The binder in these notes covers one face of a small bacterial plastocyanin, a copper protein that carries electrons in photosynthesis. The face is mostly nonpolar. L11, V19, W21 and F61 form a greasy patch, and P67, F68 and M69 form another on a nearby loop. Polar and charged groups lie around them: K9, R10 and K70 are basic, and D25 is acidic. The strand from T17 to N23 also offers backbone groups for hydrogen bonding.

Target, plastocyanin: MRTMAFGPKRLEIAAGTTVTWTNNDPLVHTVTADDGSWDSGAIEPGKRWSHTFTQPGEYAFHCTPHPFMKAVVVVR

The binder is a nanobody, a single antibody domain with three variable loops, CDR1 to CDR3. Both chains are numbered sequentially from their first residue.

Starting binder: QVQLQESGGGLVQPGGSLRLSCAASGDGFSLYDVGWYRQAPGHQRELVAVKDSDGRTDYTESVKGRFTISRDNARKMVYLQMNSLKPEDTAVYYCNAKNFEFDGNTISINSYWGQGTQVTVSS

Computed backbone of the complex, before any changes:
Amino acid sequence: MRTMAFGPKRLEIAAGTTVTWTNNDPLVHTVTADDGSWDSGAIEPGKRWSHTFTQPGEYAFHCTPHPFMKAVVVVR
Amino acid sequence: QVQLQESGGGLVQPGGSLRLSCAASGDGFSLYDVGWYRQAPGHQRELVAVKDSDGRTDYTESVKGRFTISRDNARKMVYLQMNSLKPEDTAVYYCNAKNFEFDGNTISINSYWGQGTQVTVSS
């Protein structure tokens, strides 16, 4: 399923889900929690990073070099 | 996915203006974050301006007040109006479109790039 067509960047998952970010861009990206609680560091082109969300809540994140690239993981 | 083609580059004197255009093809253009990047010889490609799918804009500090990004979703166009050009603005300018795709457990960071258009600011 692709979510790019649905506008709002809210991604709903169950508690305990591991989410994997895959960088398909030739530029370096990060996925960085807005509250500072986790940070992938550099995700180089073609690389990936994963994080497991165990607690329900809303976890906003952004890409540090591209702060407009942002979304929210909603953990239920 | 989207394909992008830039136009409008050229040679201009300091203080002059240029307008770059980027024609997009493919589905879903209105849902992408779009932007302009530039790369001068010996330098990394850098963000110049971005306009997200919700209409929010931002600019790198050195171009604020001089450059304006716009988009036309109906015509699938991205524009960069460049005023008060300086020699430091000399670079290849690239149109870009980015999105996230989510399949329930993997988020893909996707990016689509044009071929670039040369802007040269020189007396």
């Amino acid at each position: 399923m692709r979510t790019m067509a649905f506008g709002p960047k809210r991604l709903e998952i169950a508690a305990g889900t591991t989410v994997t970010w895959t960088n398909n861009d030739p530029l370096v990206h990060t996925v960085t929690a807005d509250d500072g609680s986790w940070d992938s560091g550099a995700i180089e082109p073609g690389k990936r990073w994963s994080h497991t969300f165990t607690q329900p809540g809303e976890y906003a994140f952004h890409c540090t070099p591209h702060p407009f690239m942002k979304a929210v993981v909603v953990v239920r | 996915q989207v394909q992008l083609q830039e136009s409008g580059g050229g040679l201009v004197q300091p203080g002059g203006s240029l307008r770059l255009s980027c024609a997009a093809s493919g589905d879903g253009f209105s849902l992408y974050d779009v932007g302009w990047y530039r790369q001068a010889p010996g330098h990394q490609r850098e963000l110049v301006a971005v306009k997200d799918s919700d209409g929010r804009t931002d600019y790198t500090e050195s171009v604020k007040g001089r450059f304006t990004i716009s988009r036309d979703n109906a015509r699938k166009m991205v524009y960069l109006q460049m005023n008060s050009l300086k020699p430091e603005d000399t670079a290849v300018y690239y149109c870009n479109a980015k999105n996230f795709e989510f399949d329930g457990n993997t988020i893909s960071i996707n990016s689509y790039w044009g071929q670039g258009t040369q802007v040269t600011v020189s007396s």

In the starting model, CDR3 does most of the work. The backbones of N105, I107 and I109 hydrogen-bond to the backbones of T20, T22 and N24, while the I107 side chain sits against L11, V19 and W21. K98 forms a salt bridge with D25. From CDR1, D33 forms another with K9, and CDR2 residues V50, R56 and D58 lie against F68.

Everything said here about structure or outcome was computed, not measured at the bench. Whether any of these designs really binds is unknown. Each candidate was compared with the parent, meaning the best design so far, and its substitutions were kept only if it came out ahead.

## Candidate 1: L31V and K98I

This pair, one substitution in CDR1 and one in CDR3, was predicted to be about neutral, so the parent stayed as it was. L31 had rested on the target's A5, and the shorter V31 held no steady contact. At 98, isoleucine gave up the salt bridge with D25 and the contact with H29, but kept M69 and added H66. A likely reason for the balance is that new nonpolar contact offset the lost charge pairing.

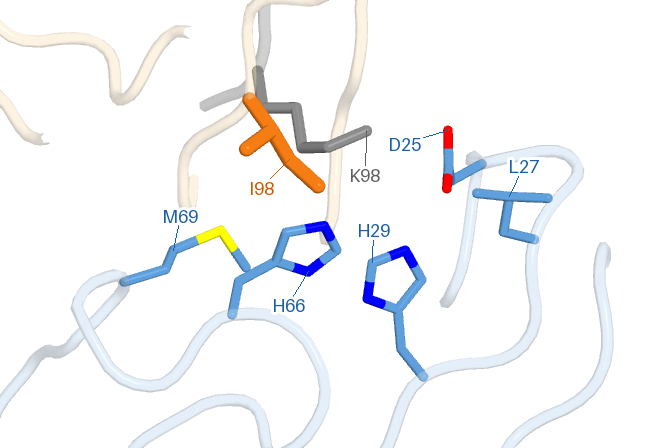
Close-up of K98I, with the old side chain in gray, the new one in orange and target residues D25, L27, H29, H66 and M69 in blue. Only one of the repeated predictions is pictured each time, with dashes for its possible hydrogen bonds; the description keeps to bonds found in a majority of the models.

## Candidate 2: F102I and S111H

Both substitutions fell in CDR3, and together they came out behind in the prediction; the parent was retained. F102 had touched T3 and L11, while I102 reached only L11. S111 had hydrogen-bonded to D25; H111 stayed against D25 but hydrogen-bonded to H29 instead. The neighboring K98 also lost its salt bridge with D25. Isoleucine's smaller nonpolar surface at 102 may have contributed, but the pair does not show which change mattered.

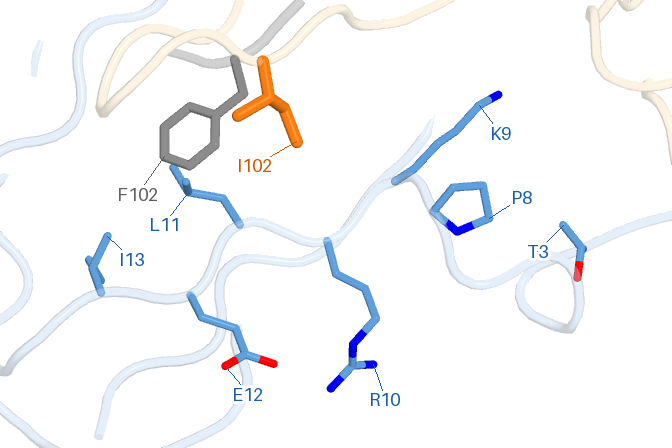
Close-up of F102I, with target residues including T3, K9, R10 and L11.

## Candidate 3: D33A and D58Q

Removing an acid from CDR1 and another from CDR2 was computed to make little difference, and neither substitution was carried forward. D33 lost its salt bridge with K9, but A33 settled against F68. Q58 made only slight contact with F68, where D58 had rested more firmly. Perhaps the small, nonpolar alanine suited F68 well enough to make up for the lost charge pair.

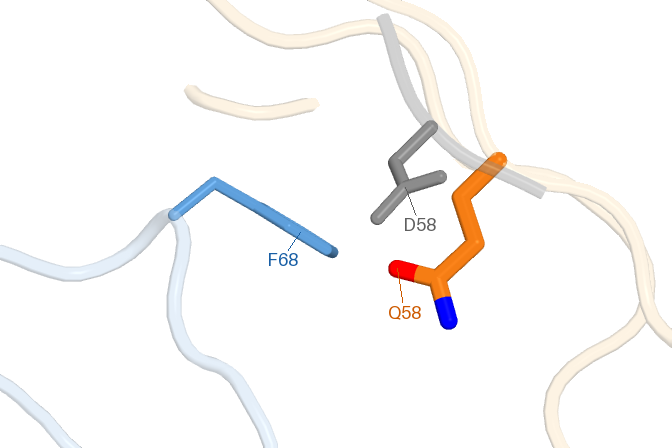
Close-up of D58Q beside target residue F68.

## Candidate 4: E101Y and I107L

Predicted binding was weaker with this CDR3 pair, and the parent stood. E101 had no steady partner on the target, whereas I107 was central, with its side chain on L11, V19 and W21 and its backbone bonded to T20 and T22. The model could not place either new side chain reliably. Leucine is as nonpolar as isoleucine but branches differently, so shape may matter at 107. The bulky Y101 could equally be to blame.

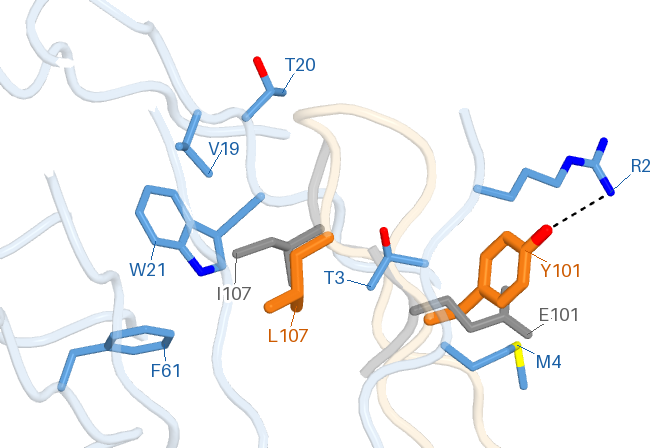
Close-up of I107L and E101Y, with target residues including R2, M4, V19, T20, W21 and F61.

## Candidate 5: N99I and S111A

These two CDR3 substitutions were predicted to be beneficial together, and both were carried into a new parent. N99 had no steady contact, and I99 only grazed M69. S111 had hydrogen-bonded to D25; A111 lost that bond but still rested against the same residue. Both changes replaced a polar side chain with a nonpolar one, which may suit this largely greasy surface. The contacts themselves changed little, so they explain the gain only in part.

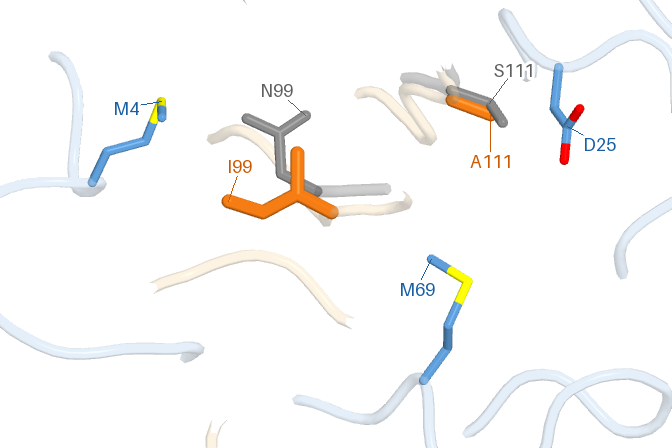
Close-up of S111A and N99I, with target residues M4, D25 and M69.

## Candidate 6: D58W, F102D and I107F

This trio was computed to be strongly unfavorable, and the parent was unchanged. W58 still lay against F68. F107 kept its backbone bonds and its contacts with L11, W21 and F61, but lost V19. In this parent F102 lay against K9 and R10; D102 touched L11 instead and formed no salt bridge with either basic residue. A short, charged side chain is a poor match for leucine, which may account for part of the loss. With three changes at once, the share of each is unknown.

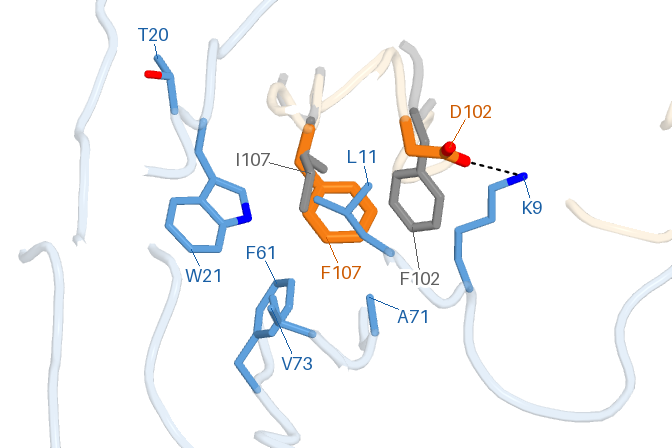
Close-up of I107F and F102D, with target residues including K9, L11, W21 and F61.

## Candidate 7: S53E and I109Y

The result was a large predicted loss, and neither substitution was kept. In CDR2, E53 gained a salt bridge with K9, which S53 had only grazed. In CDR3, Y109 preserved both backbone bonds, to T22 and N24, but its side chain exchanged N23 for M69 while staying on H29. F102 also lost its contacts with K9 and R10. Tyrosine is larger and more polar than isoleucine, so it may fit this site poorly. Whatever the cause, the new salt bridge did not rescue the design.

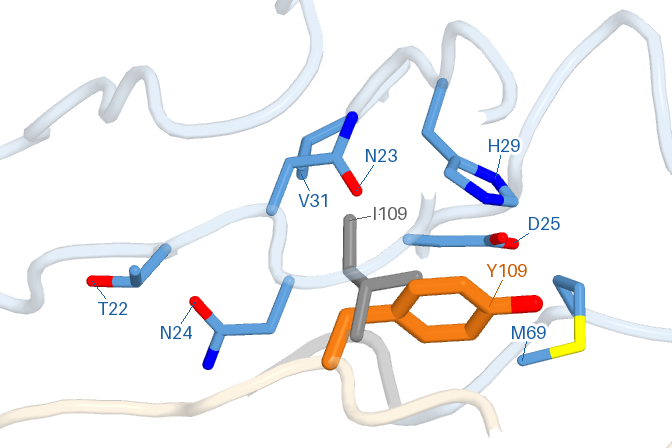
Close-up of I109Y, with target residues including T22, N23, N24, H29 and M69.

## Candidate 8: K98R and I109V

Here the prediction favored the parent, which was kept. R98 held every contact K98 had made, including the salt bridge with D25. V109 kept its backbone bonds and its place on H29, but traded N23 for M69. Valine is smaller than isoleucine and offers less nonpolar surface, a possible reason for the drop. Farther away, D52 in CDR2 lost its contact with F68.

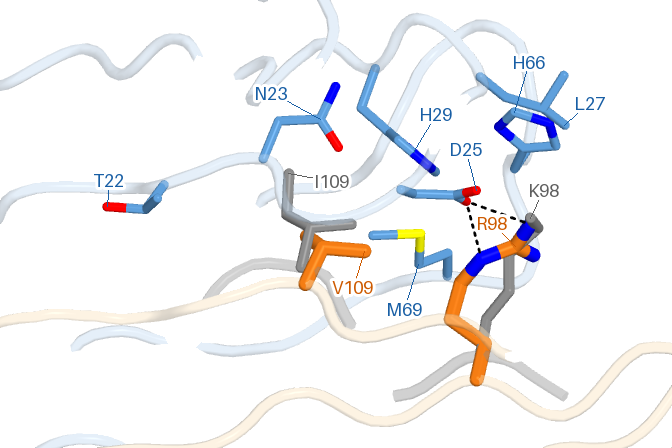
Close-up of I109V and K98R, with target residues including N23, D25, H29, H66 and M69.

## Candidate 9: T106V and I109V

The same valine at 109, now paired with a different neighbor, was again predicted to be deleterious, and the parent remained. V106 only skimmed T20 and T22, just as T106 had. V109 repeated its earlier pattern, with both backbone bonds intact and M69 in place of N23. Valine's smaller size remains a plausible reason. It had now appeared in two losing pairs, though never alone.

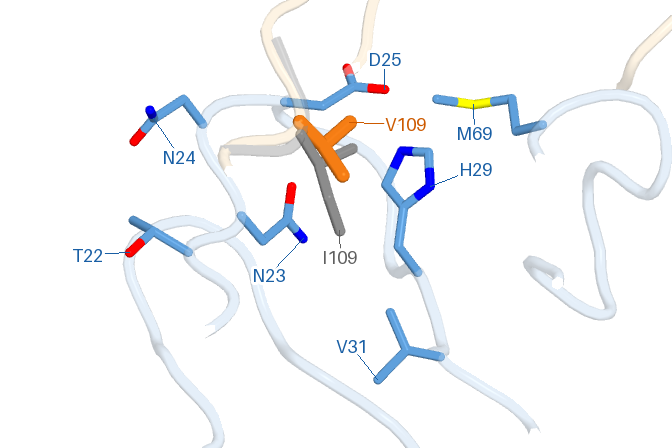
Close-up of I109V, with target residues including T22, N23, N24, H29 and M69.

## Candidate 10: T106L and I109R

Predicted binding was much weaker for this CDR3 pair, and the parent held its place. L106 made firmer contact with T20 than T106 had. R109 kept the backbone bonds and lay on H29 and M69, but found no acidic partner. Nearby, K98 and F100 both lost M69. Placing a positive charge where a nonpolar side chain had been is a likely cost, although L106 cannot be cleared of blame.

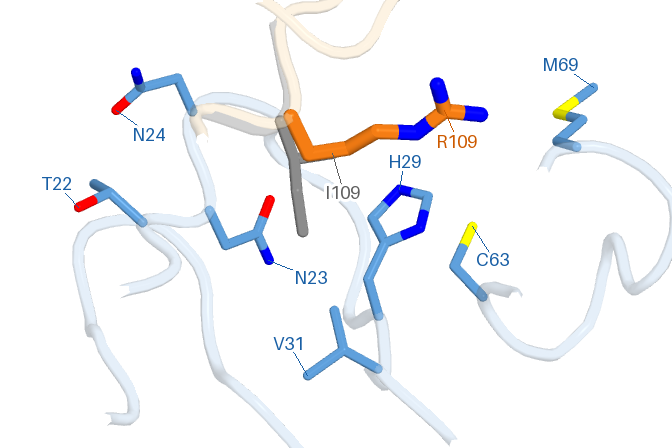
Close-up of I109R, with target residues including T22, N23, N24, H29 and M69.

## Candidate 11: D58A and F102K

This combination was computed to be neutral, and the parent was not replaced. A58 stayed against F68, as D58 had. K102 left K9 and R10 and rested on F6 and L11. Lysine is charged, but its long carbon chain can still cover nonpolar residues, which may be why it was tolerated. I107 lost its contact with F61, without a clear penalty.

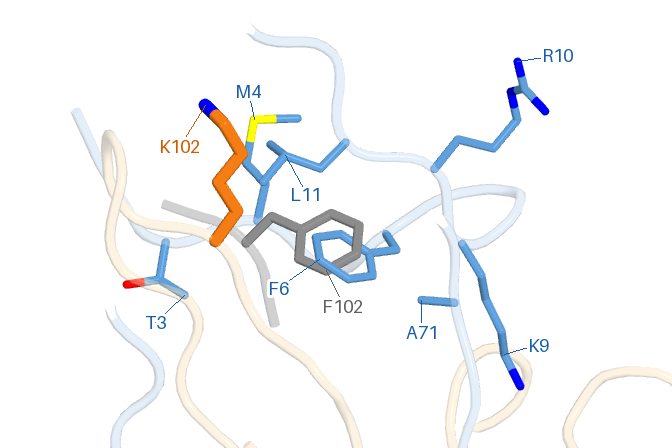
Close-up of F102K, with target residues including F6, K9, R10 and L11.

## Candidate 12: E101Y, N105W and I107W

Three large aromatic side chains in CDR3 put this candidate far behind in the prediction, so the parent stood. In the parent, E101 grazed M4, N105 touched T17 and bonded through its backbone to T20, and I107 filled the patch of L11, V19, W21 and F61. None of the three replacements could be placed reliably. Too much bulk is a reasonable suspicion, but the group does not show which residue did the harm.

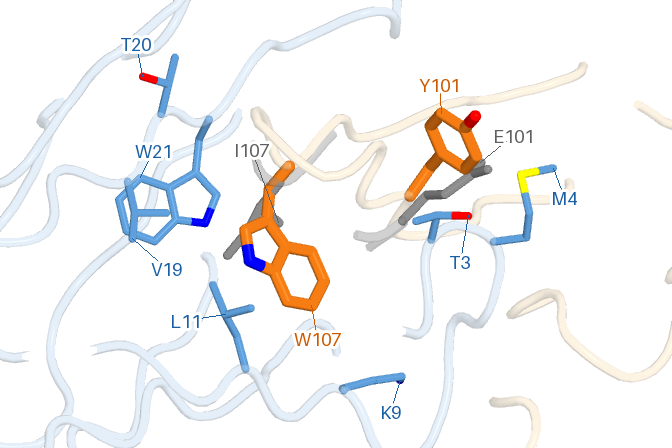
Close-up of I107W and E101Y, with target residues including M4, L11, V19, T20 and W21.

## Candidate 13: E101D and F102W

Little changed in the prediction for this CDR3 pair, and the parent stayed. D101 kept the acidic charge and made firmer contact with M4. W102 moved from K9 and R10 to A5 and L11. Tryptophan, like phenylalanine, is large and aromatic, which may explain why the exchange was tolerated. D52 lost F68 and I107 lost F61, again with no clear cost.

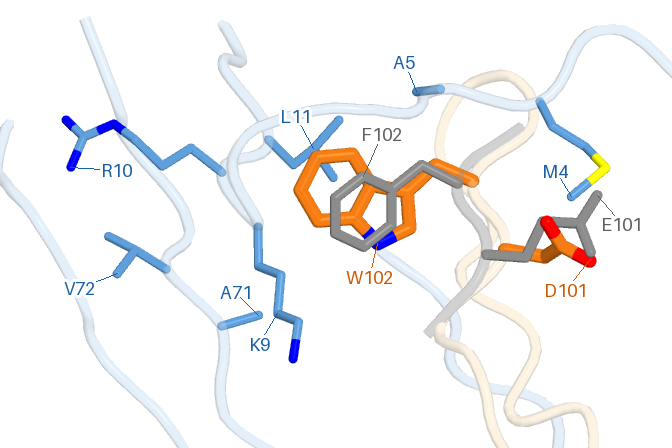
Close-up of F102W and E101D, with target residues including M4, A5, K9, R10 and L11.

## Candidate 14: I99Y and F100L

This CDR3 pair ranked level with the parent in the prediction, and neither substitution was adopted. Y99 rested on F6, where I99 had only grazed M69. F100 had spanned F61, M69, K70 and A71, while L100 kept only M69. The new aromatic contact may have balanced the smaller reach of leucine. I109 also lost N23 here, so losing that contact does not by itself explain the earlier failures at 109.

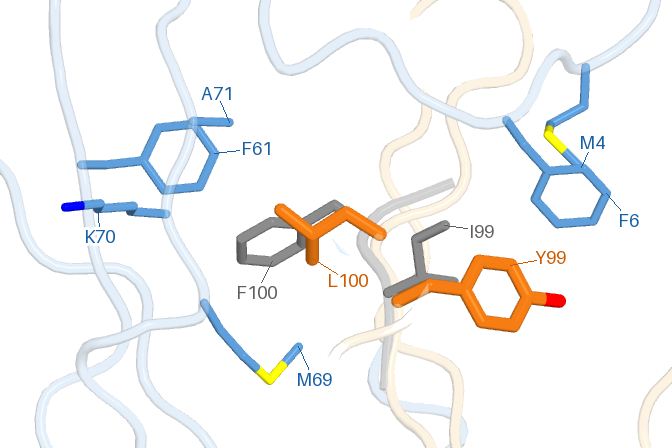
Close-up of F100L and I99Y, with target residues including F6, F61, M69, K70 and A71.

## Candidate 15: D33N and D58K

The prediction put this candidate ahead, and both substitutions entered the new parent. In CDR1, N33 gave up the salt bridge with K9, but its side chain hydrogen-bonded to the backbone of F68 and lay against that residue. In CDR2, K58 covered P67 as well as F68, where D58 had reached only F68. Lysine's longer carbon chain probably helps it span both. The two changes arrived together, so neither can claim the gain.

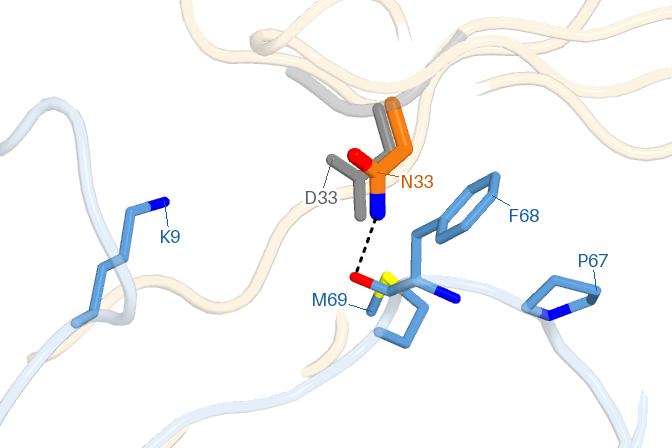
Close-up of D33N, with target residues K9, P67, F68 and M69.

## Candidate 16: D52S, F100L and T106S

Together, these three substitutions were predicted to be beneficial, and all were accepted. In CDR2, S52 stayed on F68 without the negative charge of D52, and removing a charge beside phenylalanine may have helped. In CDR3, L100 kept F61, M69 and K70, lost A71, and gained a hydrogen bond from its backbone to K9. S106 only grazed T20. F100L had been part of a neutral pair before, so its own effect remains uncertain.

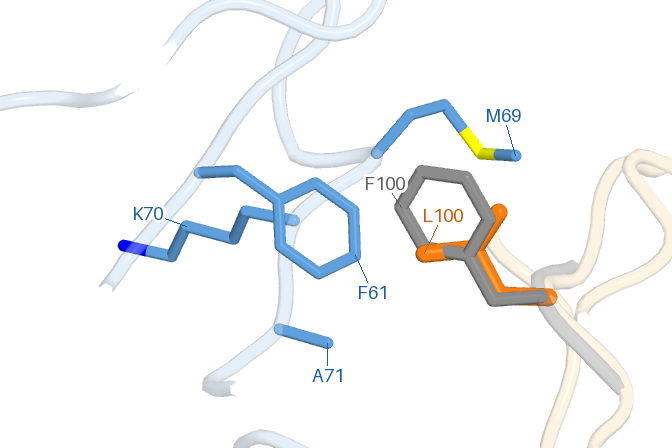
Close-up of F100L, with target residues F61, M69, K70 and A71.

## The final design

The last candidate was the best overall, and was predicted to be far better than the start. It carries D33N, D52S, D58K, N99I, F100L, T106S and S111A.

Final binder: QVQLQESGGGLVQPGGSLRLSCAASGDGFSLYNVGWYRQAPGHQRELVAVKSSDGRTKYTESVKGRFTISRDNARKMVYLQMNSLKPEDTAVYYCNAKILEFDGNSISINAYWGQGTQVTVSS

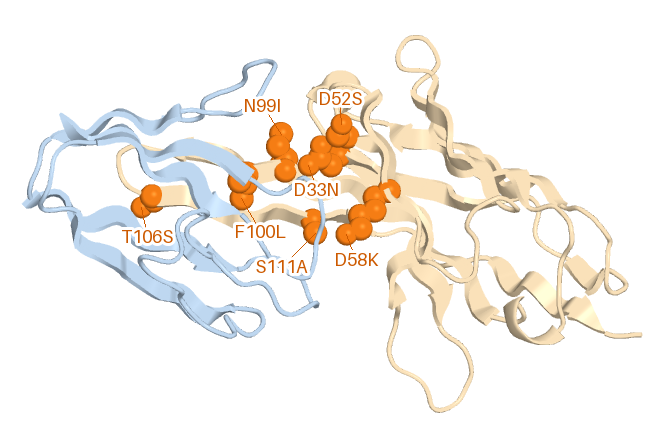
The whole final complex, with the target in pale blue, the binder in pale orange and the side chains that differ from the start as orange spheres.

## What this target wants from a binder

The predictions favor a CDR3 that pairs its backbone with T20, T22 and N24 while placing nonpolar side chains on the patches beside them. Keep isoleucine at 107, over L11, V19, W21 and F61: leucine, phenylalanine and tryptophan appeared only in losing groups. Keep it at 109 too, where valine, tyrosine and arginine did no better. None of these was tested alone, so the case is consistent but not proven.

At 102, favor a side chain with reach. Phenylalanine served throughout, and tryptophan and lysine appeared in neutral pairs, while isoleucine and aspartate appeared in losing groups. At 100, leucine is acceptable and perhaps helpful. At 101, keep a small acid: glutamate pairs with R2 in the final model, aspartate was tolerated, and tyrosine appeared in two losing groups.

Around F68 and P67, the predictions favor asparagine at 33, serine at 52 and lysine at 58. Position 58 looks forgiving, since glutamine and alanine appeared in neutral pairs, though tryptophan was in a losing trio. Near D25, lysine at 98 keeps its salt bridge in the final model, yet isoleucine there was part of a neutral pair, so the bridge may not be essential. Alanine at 111 was in a winning pair, and histidine in a losing one.

Above all, avoid crowding the center of CDR3 with bulk or putting charge at 109, and do not expect a new salt bridge to make up for a poor fit there.